Researcher: A phenylalanine on a loop marks this site on the target, a LAGLIDADG homing endonuclease domain-containing protein from the Patescibacteria group.

The target sequence is: MNTKAISEIKNSLFLTERQREIIFGTLLGDGHLETQNSGKTYRLKIEHCDAQREYLEWFYQEFKSWTPSQPYTKVKNGNVYVGIRTYSHESLQTYGKIFYRQGQKVIPKVIEKLLTPLSLAIWFMDDGSLKSNKHRTYIIHTLGYKRDELEKVQKVLFKKFDLQTSLHRQKEKYWRLYVQSPSADKFKRLVEPYILPSMRYKLGNKNA

The starting 66-residue minibinder is: MTEEEYVDRAVEALYELLEVYPEKDSAKAMQRFVERRYRDSPHYRQLKRFAKDYRLGRELKERERQ

Computed backbone of the complex, before any changes:
Amino acid sequence: MNTKAISEIKNSLFLTERQREIIFGTLLGDGHLETQNSGKTYRLKIEHCDAQREYLEWFYQEFKSWTPSQPYTKVKNGNVYVGIRTYSHESLQTYGKIFYRQGQKVIPKVIEKLLTPLSLAIWFMDDGSLKSNKHRTYIIHTLGYKRDELEKVQKVLFKKFDLQTSLHRQKEKYWRLYVQSPSADKFKRLVEPYILPSMRYKLGNKNA
Amino acid sequence: MTEEEYVDRAVEALYELLEVYPEKDSAKAMQRFVERRYRDSPHYRQLKRFAKDYRLGRELKERERQ
């Protein structure tokens, strides 16, 4: 590694408003922050199955200046994954502190201030789905989060976006967040501008 | 108060400034607030960087508008 050249690149890096919104969204979902120096700097890691290569490549383009190399490919148990890792950088330190408690990802307490339509769209593309073919309701698969955290998310979604949601229990201890039918069209309009073409199927169409 | 809780409160306060100040003044307000409120904090460096990134992001957005 040419440490002088890398240091010069890192000194010029900053997170744009758009990049901050994308980071917030993917950290709610599938994105991860890694640290090798006890939280002084972090790097962003985003990894998806090969079927979502276009989505991963979109992240690469959004963080191109932050990424030392092209997306990597790896094979694990016969499955193909694609991913990126950014440079480790101090700009990511605050996101590490708000998203992680004792190494576990949490809903950040500051979600009311930081959640945007773009962030929500990213979270939906990471973890979201359409509930059924018969009617349009949306699910965000929030299985890693506690009920009380998700209750705060519900309040934020209502306060900021006028979205009615519910929590549905799975296996007595896992919770999923549902956007209820009265709010489905509003949710679609809110996130649709940011949904990639390959992911538009998640928004569904009106039934005939 | 945990380190994470302290940072949570600091970030919340910085974003509350964005609700009060005009957009063109918000980056300077955020930087001044960090310097005034958190200069002696063990978290000063990371909060200063957070505010700097916000400022540079605003400057880039203005250049792209032209």

How do they meet?

Modeller: Binder helix 3 covers that phenylalanine, F14, and the target's E90 to Y95 stretch. Binder helix 1, rich in acids, faces the target's K97, R101 and K113. All structures and binding outcomes here are computational estimates, and none has been measured.

Researcher: Would D8→E make the binder better?

Modeller: Probably, yes, and it becomes the running best. In helix 1, D8 forms a salt bridge with target R101 and touches K109. Glutamate keeps both, adds packing against target I98, P108 and V110, and hydrogen-bonds to the backbone of K109 and V110. Those backbone bonds plausibly outweigh the salt bridges lost by binder R49 and R58.

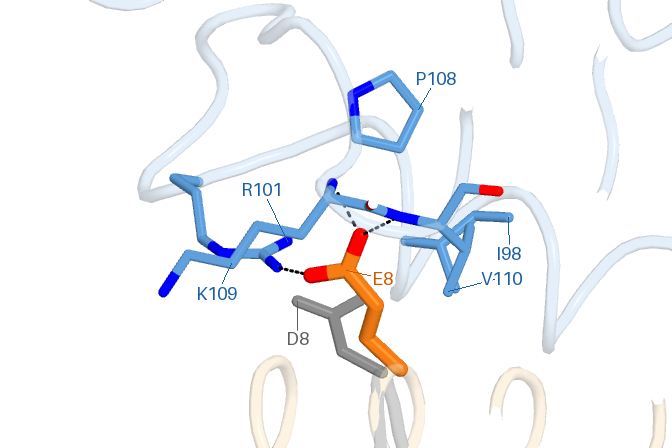
D8→E beside target I98, R101 and P108 to V110, with the old side chain gray, the new one orange and target residues blue. These views use one predicted model apiece and draw its polar contacts as dashes; some don't hold up in repeat predictions, and the text doesn't count them.

Researcher: Would E4→K strengthen how the binder grips the target?

Modeller: No, the predicted grip is far weaker. E4, early in helix 1, rests against target K97 and R101. The variant has no reliable placement, but repulsion between lysine and those positive neighbours is a reasonable inference.

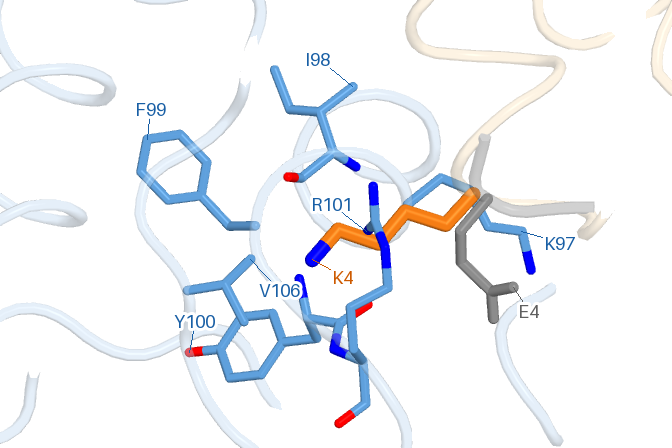
E4→K laid onto the earlier pose, near target K97, I98 and R101.

Researcher: What would you expect L56→K to do to binding, if anything?

Modeller: Probably weaken it, so leucine stays. Both side chains lie against target F14 from helix 3, though binder F50 loses contact with target Y95 in the variant. A branched hydrocarbon may cover the F14 ring better than a flexible, charged chain.

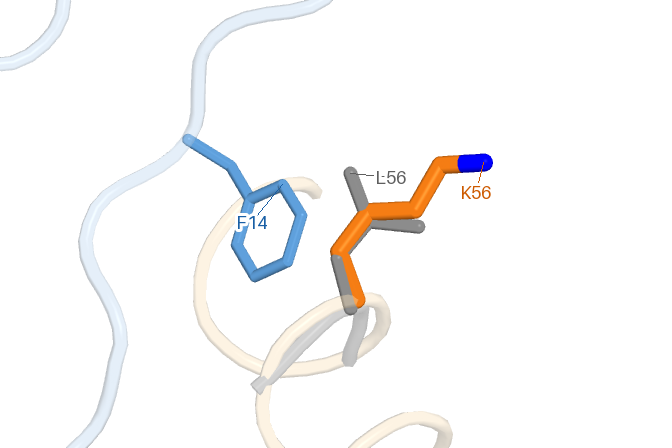
L56→K beside target F14.

Researcher: Does E16→D raise, lower or preserve binding?

Modeller: It is predicted to preserve it, leaving the running best unchanged. In helix 1, packing against target K113 gives way to a salt bridge, and binder R49 regains its bridge to target E90. Exposed charge pairs often yield little, since water already satisfies both partners.

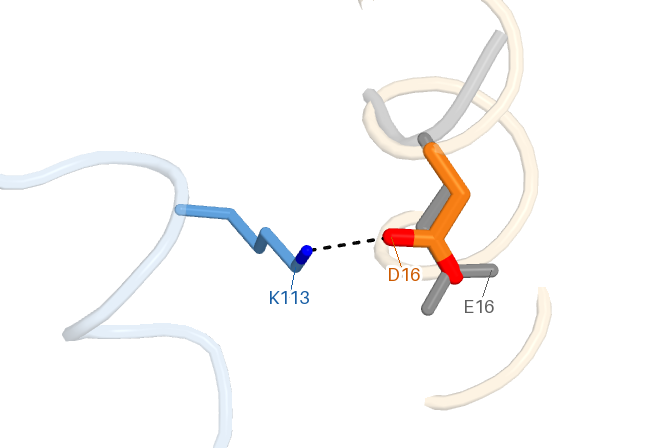
E16→D beside target K113.

Researcher: What's V7→D + E8→V + R49→M likely to do to binding?

Modeller: Likely diminish it greatly. D7 adds a salt bridge to target K97, but binder E3 and E4 let go of that lysine as the pose shifts. V8 only grazes target R101, and its side chain cannot make glutamate's hydrogen bonds. M49 still lies against target E90 and S91, without arginine's bonds to S91 and the L13 backbone. Lost polar anchors may explain the drop, though no swap is isolated.

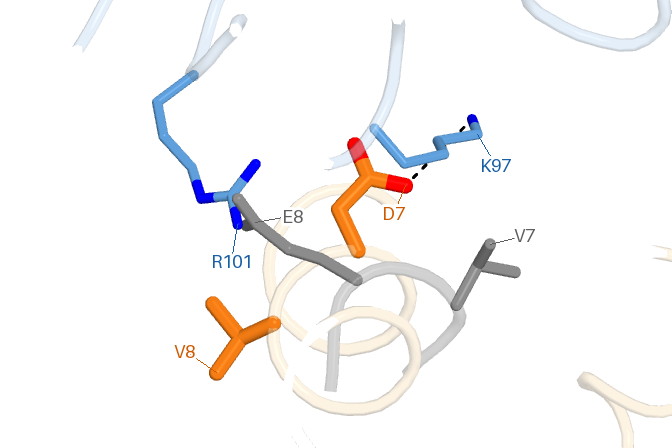
E8→V and V7→D near target K97 and R101, with the old binder laid onto the new pose.

Researcher: Would E8→N + Y15→E + H43→Q improve the binder?

Modeller: Probably not; it looks far worse, with no dependable pose. In the running best, E8 holds the target loop around K109, Y15 lies against target K113 and L114, and H43, in a binder loop, has no steady partner. Losing the ring's packing could be costly, but these swaps cannot be judged separately here.

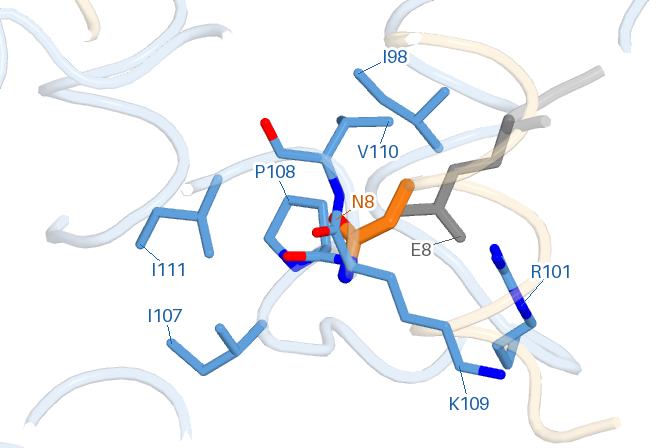
E8→N laid onto the earlier pose, near target I98, R101, K109 and V110.

Researcher: Would F50→Y tighten the grip?

Modeller: No, modelled binding is far weaker. F50, in helix 3, sits against target T94 and Y95, while the tyrosine variant finds no convincing arrangement. Only a hydroxyl is added, which suggests that this spot lacks either room or a hydrogen-bond partner for it.

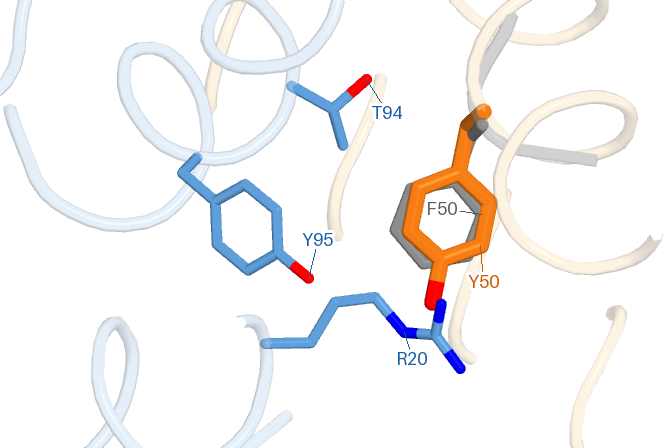
F50→Y laid onto the earlier pose, near target R20, T94 and Y95.

Researcher: What would you expect from V7→Q + Y15→M + L60→N?

Modeller: Probably much weaker binding. V7 normally touches target K97, Y15 meets target K113 and L114, and L60 covers target F14. The variant cannot be placed with confidence. Making two nonpolar contacts polar while removing a ring may erode packing along both helices, with each swap's share unknown.

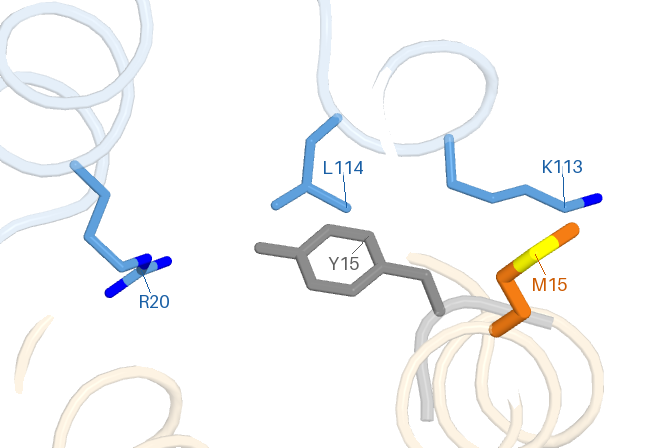
Y15→M laid onto the earlier pose, near target R20, K113 and L114.

Researcher: Does Q46→V raise, lower or preserve binding?

Modeller: It raises predicted binding and joins E8 in the running best. Glutamine, in helix 3, touches target Q93, whereas valine meets both Q93 and T94. Its compact nonpolar surface may suit the threonine's methyl group. Binder R49 also recovers its salt bridge to target E90, while contacts with target P108 and Y95 slip away.

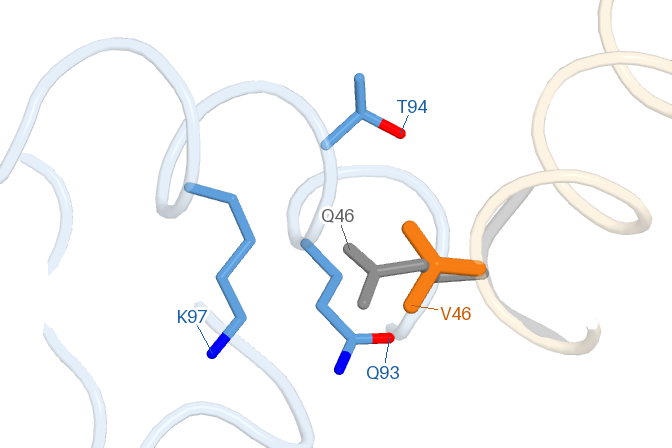
Q46→V beside target Q93, T94 and K97.

Researcher: With V46 in place, what's E4→K likely to do?

Modeller: Likely diminish binding sharply. Glutamate lies against target K97 and R101, but lysine settles against I98 instead. Binder E8 also loses its salt bridge to target R101 and its bond to the V110 backbone. A positive charge here seems to unsettle the neighbouring anchor.

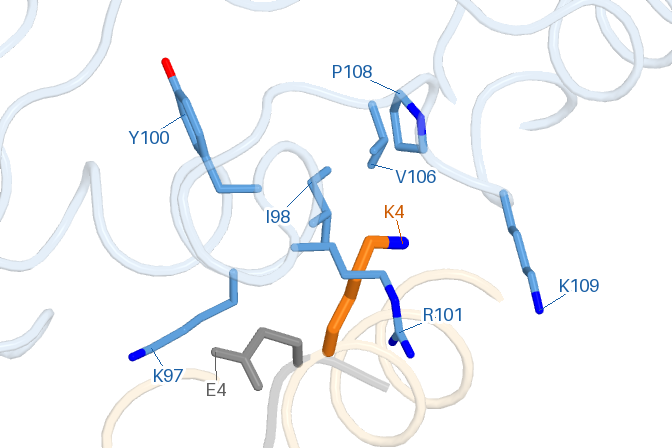
E4→K among target K97, I98, R101 and K109.

Researcher: Would E12→D + L14→M + Y15→E make a better binder?

Modeller: Probably not; it looks much worse and yields no trustworthy pose. Along helix 1, E12 normally touches target V110, L14 has no lasting target contact, and Y15 covers target K113 and L114. Both variants containing Y15→E fare badly, casting suspicion on that swap without isolating it.

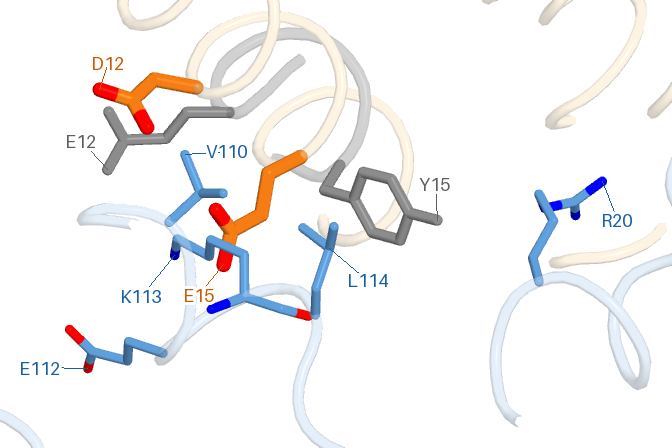
Y15→E and E12→D laid onto the earlier pose, near target V110, K113 and L114.

Researcher: Would V46→S strengthen the grip?

Modeller: No, the computed grip weakens, so valine stays. Serine keeps contact with target Q93 and adds a hydrogen bond to it, but gives up T94, which binder V7 now touches. Since glutamine also misses T94 in the design that valine improves on, nonpolar packing from position 46 seems worth more than the extra bond.

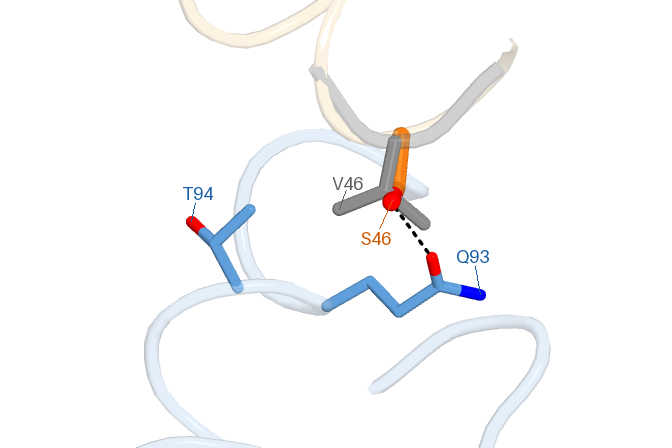
V46→S beside target Q93 and T94.

Researcher: What would you expect E12→D + E16→D + Y54→F to do to binding?

Modeller: Probably strengthen it, and all three enter the running best. D12 retains contact with target V110 and adds packing, a salt bridge and a backbone hydrogen bond with K113. D16 goes from touching that lysine to bridging it, while binder E19 loses its own bridge. In helix 3, F54 rests against target R20, which tyrosine only brushes. E16→D alone looks neutral on an earlier design, so the gain may come from the other swaps or the combination.

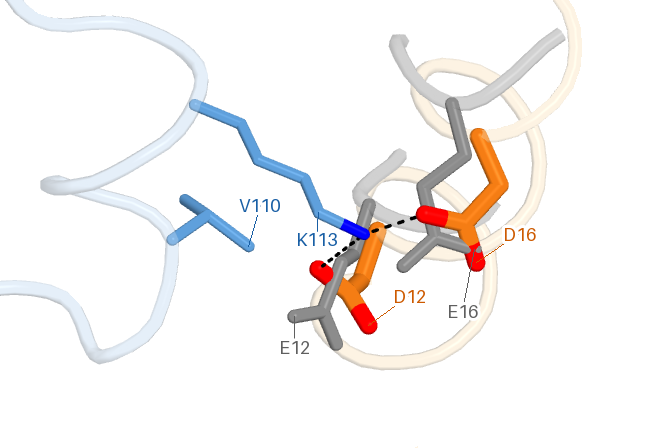
E12→D and E16→D beside target V110 and K113.

Researcher: Does Y15→F raise, lower or preserve binding?

Modeller: It is expected to preserve it, and the running best keeps tyrosine. Either ring lies against target K113 and L114, although binder D12 loses its packing against K113 in the variant. The hydroxyl appears dispensable.

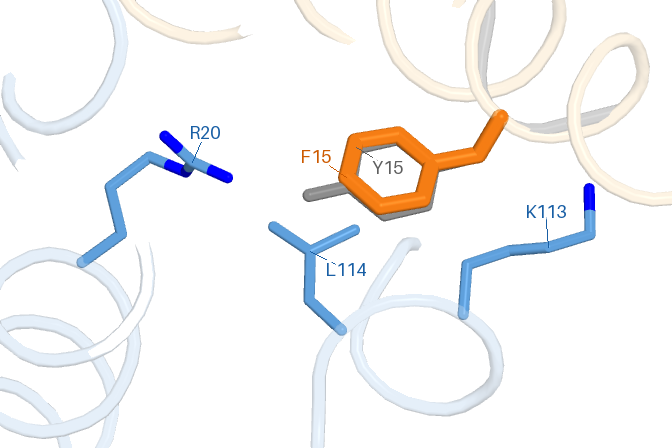
Y15→F beside target R20, K113 and L114.

Researcher: What's E8→N alone likely to do to binding?

Modeller: Likely nothing, so E8 stays. Asparagine gives up the target R101 salt bridge and P108 contact, but keeps the backbone bonds to K109 and V110 and adds one to I98. Binder E4 gains a bridge to target K109. This suggests that bonding to the backbone matters more than charge or length at position 8, and that E8→N may not be what sinks the earlier triple swap.

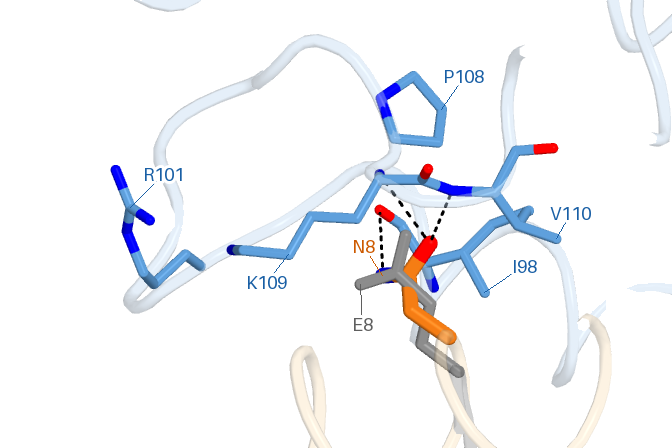
E8→N beside target I98, R101 and P108 to V110.

Researcher: Which design comes out best overall?

Modeller: The one carrying D8→E + E12→D + E16→D + Q46→V + Y54→F. It is predicted to bind far better than the start, with a confidently modelled interface.

Its sequence is: MTEEEYVERAVDALYDLLEVYPEKDSAKAMQRFVERRYRDSPHYRVLKRFAKDFRLGRELKERERQ

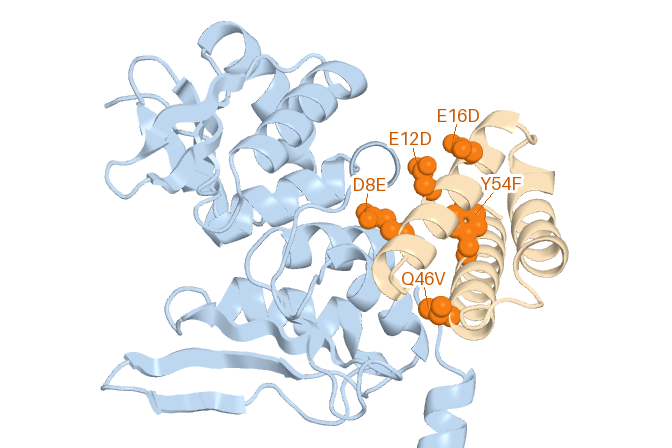
The whole final complex, with the target pale blue, the binder pale orange and side chains that differ from the start as orange spheres.

Researcher: So what does this target want from a binder?

Modeller: On helix 1, the predictions favor an acidic face toward target K97, R101 and K113. Binder position 8 does best with glutamate or asparagine, bonding to the target backbone at K109 and V110. Position 15 accepts either tyrosine or phenylalanine against target K113 and L114. Aspartates at 12 and 16 are favored as a set with phenylalanine at 54.

On helix 3, they favor nonpolar packing: valine at 46 and phenylalanine at 50 against target T94, and leucine at 56 against target F14. Binder L60 also covers F14, while binder R49 and D53 hydrogen-bond to target S91 and the backbone around F14, though none of those three is tested alone.

The predictions argue against lysine at binder position 4 or 56, serine at 46 and tyrosine at 50. More tentatively, since the evidence comes from combined swaps, avoid removing the ring at 15 or the hydrogen-bonding side chain at 8.